Side-chain replacements in a nanobody modelled against ketohydroxyglutarate aldolase

The target was ketohydroxyglutarate aldolase from Streptomyces, possibly a single domain of it: MNSASSDSRDAGSEVRKVRVIVALDPDRFDAAVAAARNAGLTVESEMREIGTVVGTVPENALAALAAADGVEEVEQERTYRLPDPGSPMQ

The starting nanobody, numbered sequentially along its chain, was: QVQLQESGGGLVQAGGSLRLSCTTSGFASGLSFISWFRQAPGEEREFVGRINPYDGSTRYADSVKGRFTISRDNAKNTFYLQMNSLKTEDTAVYYCAAASAGTTNPYWGQGTQVTVSS

Co-folded model of the target and the binder:
Amino acid sequence: MNSASSDSRDAGSEVRKVRVIVALDPDRFDAAVAAARNAGLTVESEMREIGTVVGTVPENALAALAAADGVEEVEQERTYRLPDPGSPMQ
Amino acid sequence: QVQLQESGGGLVQAGGSLRLSCTTSGFASGLSFISWFRQAPGEEREFVGRINPYDGSTRYADSVKGRFTISRDNAKNTFYLQMNSLKTEDTAVYYCAAASAGTTNPYWGQGTQVTVSS
Repeated sequence: MNSASSDSRDAGSEVRKVRVIVALDPDRFDAAVAAARNAGLTVESEMREIGTVVGTVPENALAALAAADGVEEVEQERTYRLPDPGSPMQ
Repeated sequence: QVQLQESGGGLVQAGGSLRLSCTTSGFASGLSFISWFRQAPGEEREFVGRINPYDGSTRYADSVKGRFTISRDNAKNTFYLQMNSLKTEDTAVYYCAAASAGTTNPYWGQGTQVTVSS
């Protein structure tokens, strides 16, 4: 199975995959999804009506994903509750 | 299970201001940023803006940039859309929305009507 990258040193222990929620340019949704995939996103679901995709990406590719054409924001999954008190906005 | 509820809509004259609230309740793993959308009669729902609840970063549609501000209450589960310099084309039902990892559908509020009269 060599259609995926098969570097001899990337056995997964050096690259964590993180689940992300990605906001895309709604006017170019399909192109933005393609750009996100090219930047390393594995898409799990598409929520076209709000311009959002959920998927996983190698942790070391987060910056490239965030810079991909049509990708507007990337947020890593975490358990949502009220934000911690005392974390003011900068 | 997450619930979103908007409030604060109403009738306002052009040039005026209005503040909408989006109250979130419940928990979901991977709940995303809070987004605002609006829908005028006969039109498709349109993006207004979003806020990342963890770092506070915001993004706005060009049509509202400089006039609308999204913020949050640090001690509460409430997010705000401050709308200034309102125009008649801002008339719409306003919705807040969020996505959660592990679901295929976004969470939506019920919507709140904003009507801007000339």

All structures and binding effects described here were predicted by computation, and none was measured.

The first mutant combined the binder replacements A28Y in CDR1 and R59Y in CDR2. Ala28 had grazed target Tyr80, while Arg59 had formed a salt bridge with target Glu72. This form was predicted to perform worse than the starting design and was dropped. Tyr28 reached target Leu82 and Tyr59 still lay against Glu72, but the charge pairing was gone, which may have outweighed the added packing.

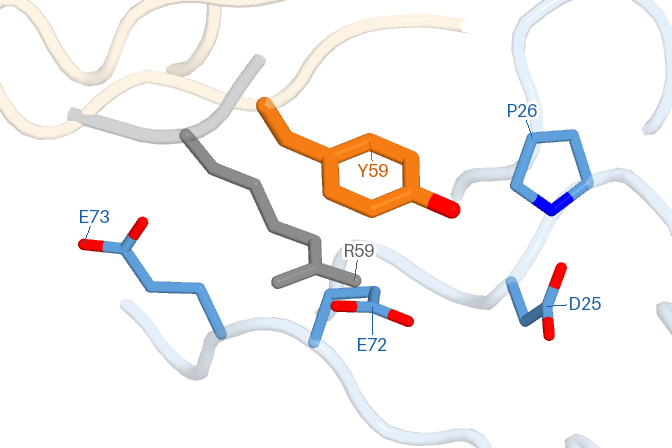
R59Y beside target Asp25, Pro26, Glu72 and Glu73, with the old side chain gray, the new one orange and target residues blue. In every panel, a dashed line is a polar contact in that particular model; some don't hold up in repeat predictions, and the text doesn't count them.

L31Y was tried with R50Y. Leu31 had brushed target Glu75 and Tyr80, and Arg50 had rested on target Ala23 while pairing with Glu72. The prediction was unfavorable, and the pair was discarded. No reliable pose emerged, so the loss of the arginine's charge remained only a possible cause.

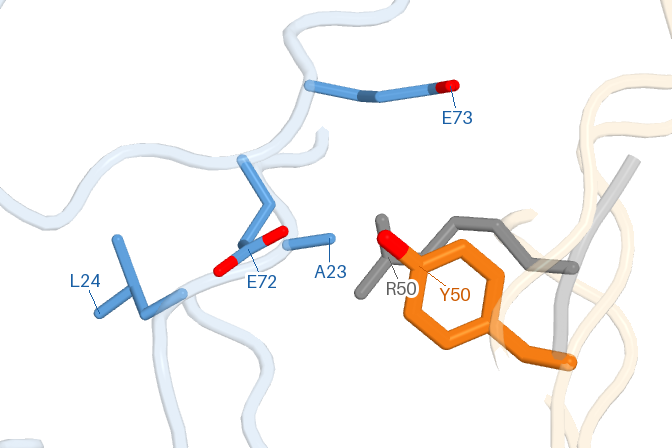
R50Y with target Ala23, Leu24, Glu72 and Glu73.

S57N lengthened a CDR2 serine that had scarcely reached target Glu73. With this replacement the target was expected to be held more tightly, and the mutant became the best design so far. The pose shifted, and Asn57 packed against Glu73 and hydrogen-bonded to it, suggesting that the longer amide brought a donor within reach of the acid.

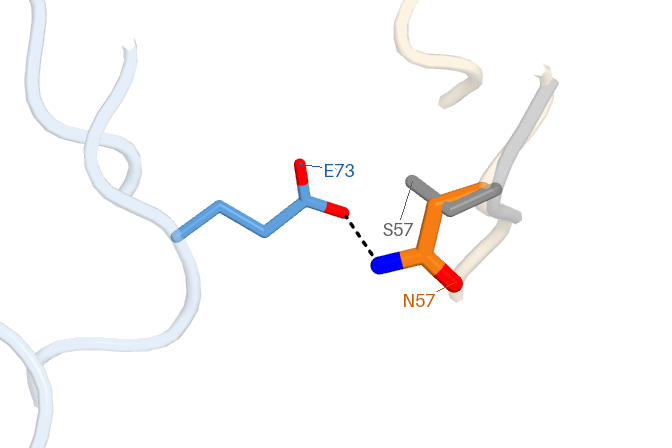
S57N near target Glu73, with the old binder laid onto the new pose.

S29D and F33G both altered CDR1. Ser29 had made no lasting contact, whereas Phe33 had lain across target Ile21, Ala23, Glu73 and Glu75. Predicted affinity fell sharply, and neither was kept. Asp29 stayed clear, Gly33 only skimmed Glu75, and binder Asn52 and Asn57 lost their hydrogen bonds to the two glutamates. Removing the ring probably left a gap and unsettled CDR2.

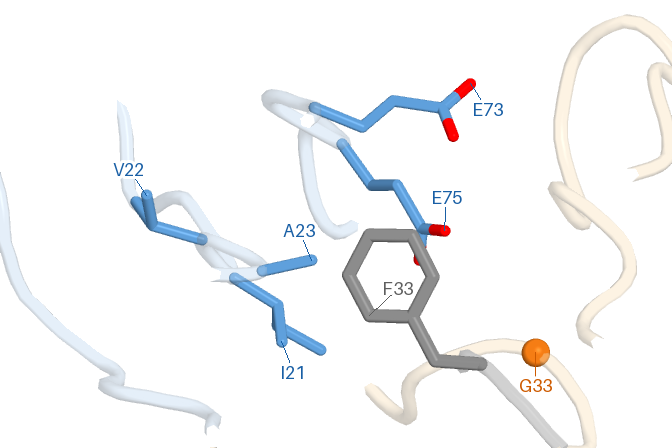
F33G with target Ile21, Val22, Ala23, Glu73 and Glu75.

F27E was paired with N57Y. Phe27 had lacked a steady partner, and Asn57 had hydrogen-bonded to target Glu73. Computed binding was about unchanged, so the best design so far stood. Tyr57 kept the packing without the hydrogen bond, while binder Arg50 gained one to the backbone of target Ile50, perhaps in compensation.

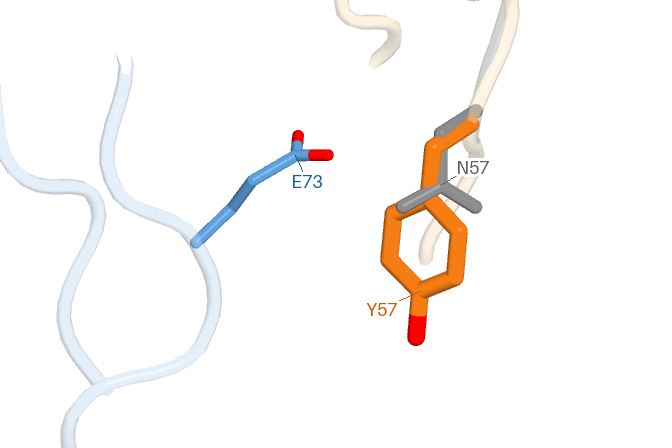
N57Y beside target Glu73.

R50N alone shortened the CDR2 residue that had touched target Ala23 and bridged to Glu72. This form performed far worse in the prediction than the best design so far and was rejected. Asn50 hardly reached Ala23, and the bridge vanished, as did that between binder Arg59 and target Asp25. The site appeared to need arginine's length and positive charge.

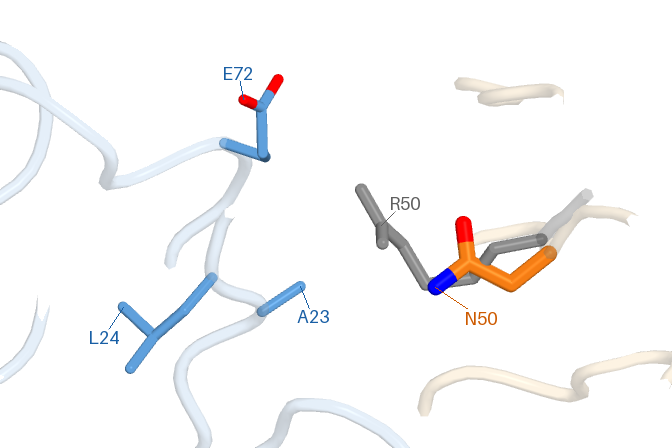
R50N with target Ala23, Leu24 and Glu72.

Another mutant carried F33V, Y54W and S100E. Phe33 had covered the target strands around Ile21 and Glu73, Tyr54 had leaned on target Glu75 and Arg78, and Ser100 had grazed target Met47 and Val54. The set was computed to be strongly unfavorable and was dropped. Trp54 spread over target Arg78, Leu82 and Pro83, but Val33 only brushed target Ala23, and Glu100 barely met Met47. Lost packing at position 33 was a plausible cause, though not isolated.

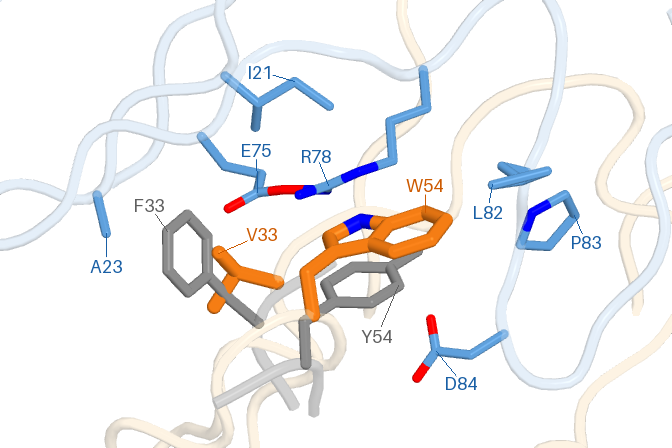
Y54W and F33V with target Ile21, Ala23, Glu75, Arg78, Leu82 and Pro83.

S32D, Y54E and R59N came together. On the target, Ser32 had touched Ile21, Tyr54 had met Glu75 and Arg78, and Arg59 had bridged Asp25 and Glu72 while resting on Pro26. The model indicated that adopting them would weaken the hold on the target, and they were set aside. Glu54 paired with Arg78, but Asn59 lost both bridges, and binder Asp32 and Asp55 sat close to Glu75. The binder had probably become too negative for this acidic surface.

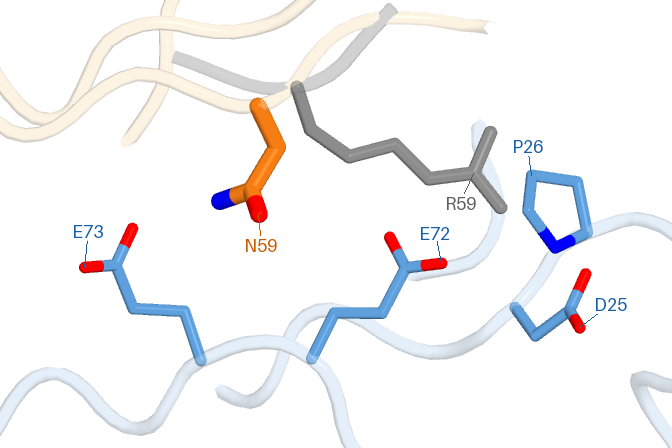
R59N with target Asp25, Pro26, Glu72 and Glu73.

F33Y added a hydroxyl to the ring lying on target Ile21, Ala23, Glu73 and Glu75, while A99T enlarged a CDR3 residue that had skimmed target Ile21, Met47, Ile50 and Thr52. Modelled affinity dropped steeply, and both were abandoned. Tyr33 retained its packing and hydrogen-bonded to the backbones of Ile21 and Glu75, and Thr99 settled against Ile21 and Met47. These contacts did not explain the loss, although crowding or burial of polar groups might.

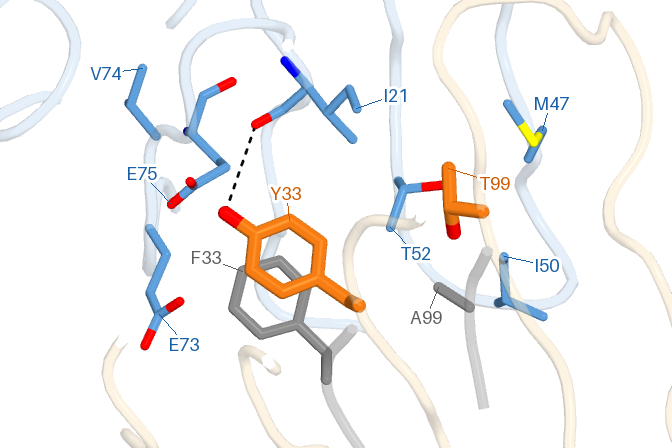
F33Y and A99T with target Ile21, Met47, Ile50, Thr52, Glu73 and Glu75.

T104L replaced a CDR3 threonine that had rested against target Ser45. Binding was predicted to match that of the best design so far, and threonine stayed. Leu104 hydrogen-bonded to Ser45 through its own backbone, suggesting that the side chain mattered little.

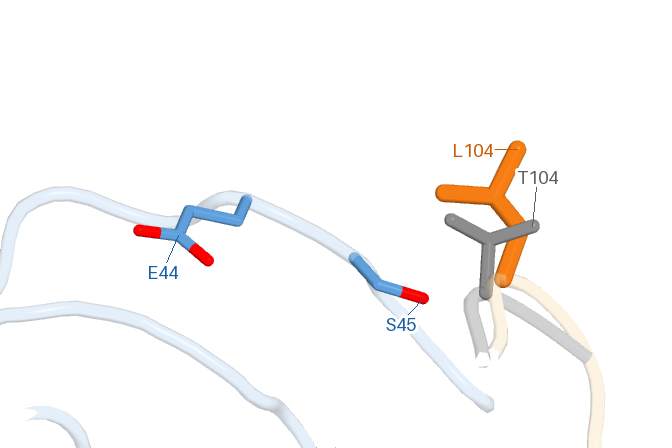
T104L near target Glu44 and Ser45, with the old binder laid onto the new pose.

F33W enlarged the ring that had covered target Ile21, Ala23, Glu73 and Glu75. The tryptophan form was predicted to perform far worse and was not retained. Trp33 gained target Val22 but lost Glu73, so the site probably required a particular shape more than aromatic bulk.

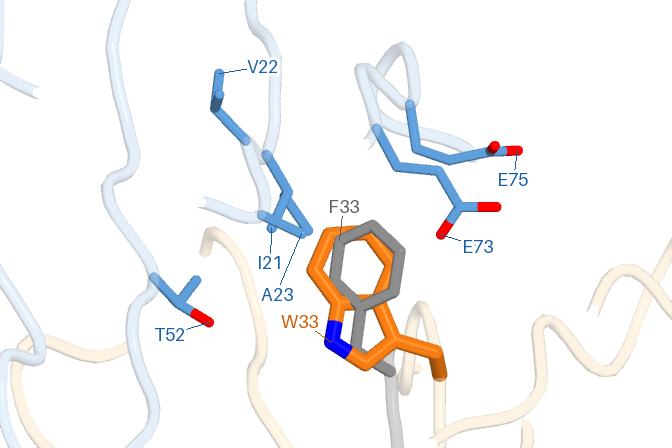
F33W with target Ile21, Val22, Ala23, Thr52, Glu73 and Glu75.

L31I and S32D changed adjacent CDR1 residues, of which only Ser32 had a steady partner, target Ile21. The prediction was favorable, and both were carried forward. Ile31 made no stable contact and Asp32 stayed on Ile21, while binder Phe33 gained target Thr52 and binder Arg59 bridged to target Asp27. Subtle reseating may have helped, despite binder Asp55 approaching the like charge of target Glu75.

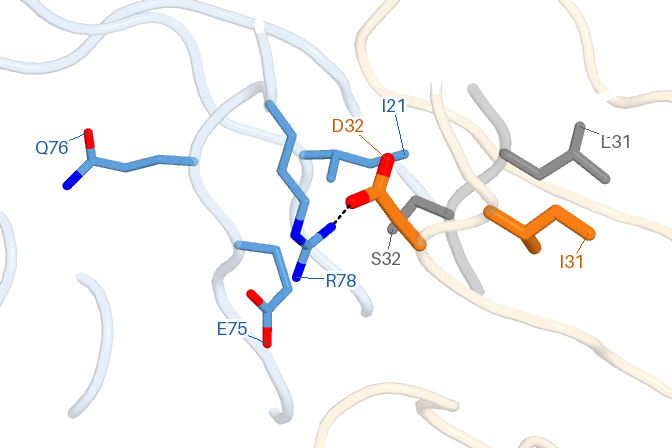
S32D and L31I with target Ile21, Glu75, Gln76 and Arg78.

R50N was repeated in this background, where Arg50 still touched target Ala23 and paired with Glu72. Had it been adopted, the target would have been held far more weakly, according to the model. No dependable pose was obtained, but the result agreed with a need for that salt bridge.

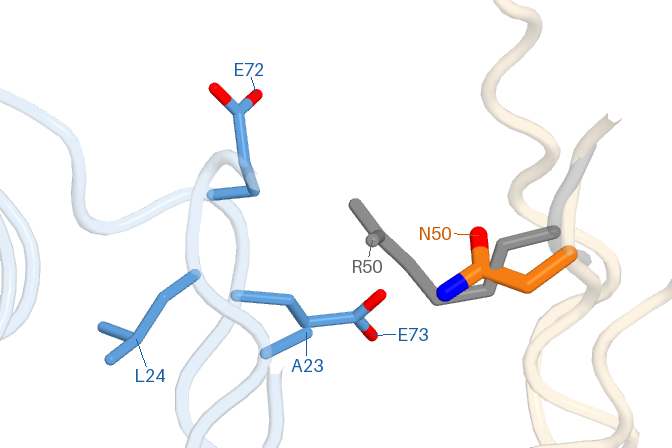
R50N with target Ala23, Leu24, Glu72 and Glu73.

S29D, I34M and P53A were introduced together. Ser29 had just reached target Arg78, and Ile34 and Pro53 had no persistent contacts. Predicted affinity rose, making this the best design so far. None of the new residues steadily touched the target, and binder Phe37 lost its packing against target Glu49, so the contacts left the gain unexplained.

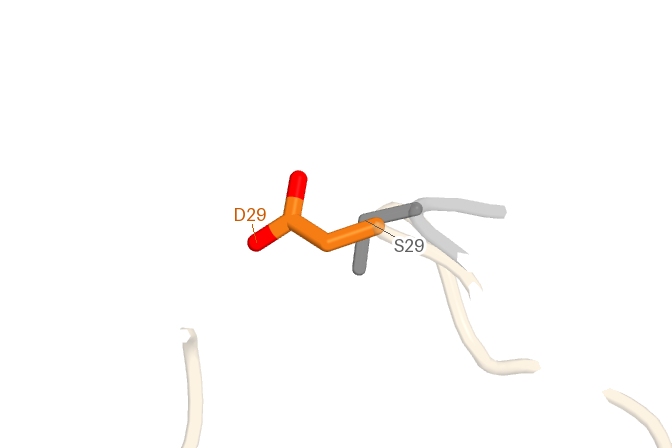
S29D, with no target residue close enough to be drawn.

N52H, R59Y and A101D formed the next mutant. Asn52 had hydrogen-bonded to target Glu73 and Glu75, and Arg59 had bridged target Asp25, Asp27 and Glu72. Ala101 had touched target Ile21 and Glu77, its backbone bonding to target Arg19. Computed binding was greatly weakened, and the set was rejected. The pose was too uncertain to interpret, though removing a positive charge and adding an acid near Glu77 could both have hurt.

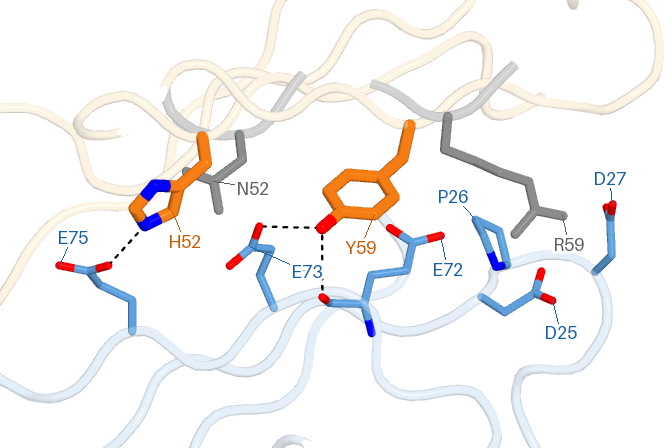
R59Y and N52H with target Asp25, Asp27, Glu72, Glu73 and Glu75.

Y54R replaced the tyrosine lying against target Glu75 and Arg78. In the prediction it performed on a par with the best design so far and was not taken up. Arg54 kept both contacts, bridged to Glu75 and hydrogen-bonded to the backbone of target Gln76. Repulsion from Arg78 may have cancelled these gains.

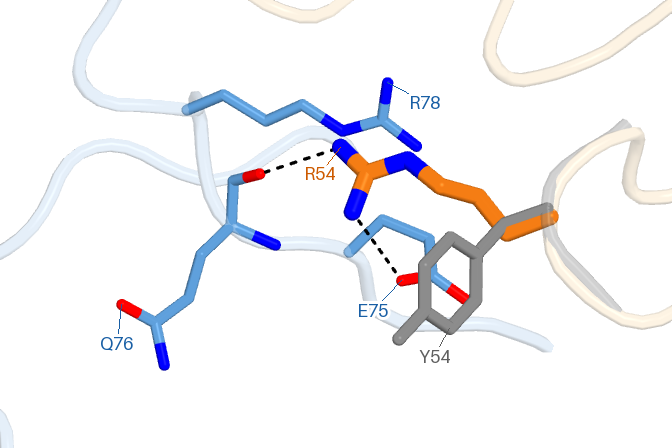
Y54R with target Glu75, Gln76 and Arg78.

F33M was combined with A101V and P106A. Phe33 had spanned target Ile21 to Ala23, Thr52, Glu73 and Glu75; Ala101 had met target Arg19, Ile21 and Glu77; and Pro106 had rested on target Met47 and Ile50. The computed effect was unfavorable, and none was kept. Met33 retained only Ile21, Ala23 and Glu73, Val101 packed more widely but lost the backbone bond to Arg19, and Ala106 left Met47. Binder Asn57 also lost its hydrogen bond, so several losses probably contributed.

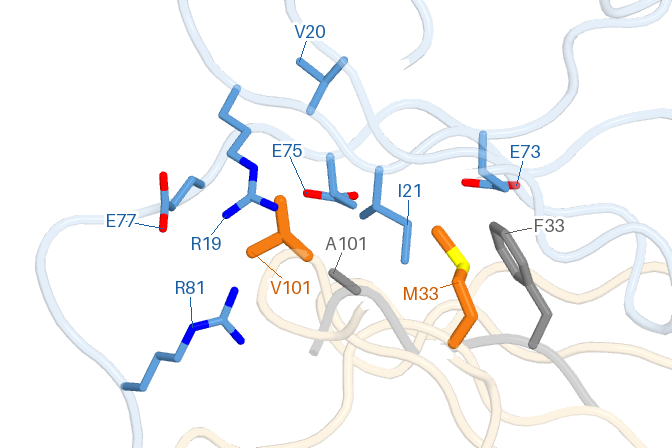
F33M and A101V with target Arg19, Val20, Ile21, Glu73, Glu75 and Glu77.

The best design overall carried S29D, L31I, S32D, I34M, P53A and S57N, and was predicted to bind far better than the start: QVQLQESGGGLVQAGGSLRLSCTTSGFADGIDFMSWFRQAPGEEREFVGRINAYDGNTRYADSVKGRFTISRDNAKNTFYLQMNSLKTEDTAVYYCAAASAGTTNPYWGQGTQVTVSS

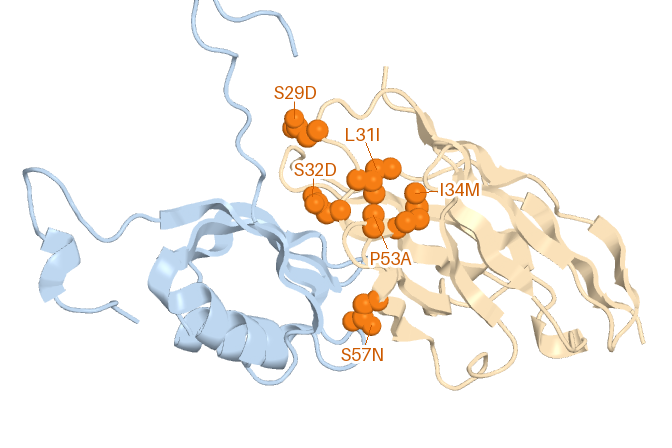
The final complex, with the target pale blue, the binder pale orange and side chains differing from the start as orange spheres.

The predictions favored a binder with phenylalanine at position 33, fitted against the target strands around Ile21 and Ala23, and arginines at 50 and 59 facing the acidic target patch of Asp25, Asp27 and Glu72. Binder Asn52 and Asn57 supplied neutral hydrogen-bonding groups for target Glu73 and Glu75, and S57N was the only gain traceable to one replacement. Binder Ala101 lay by target Arg19, while the nonpolar Phe37, Pro106 and Trp108 covered target Ile50. Positions 54 and 104 tolerated some change, and the other gains came from grouped replacements with little direct contact. The predictions argued against changing the size or polarity of Phe33, neutralizing either arginine, or assuming that extra contacts meant tighter binding.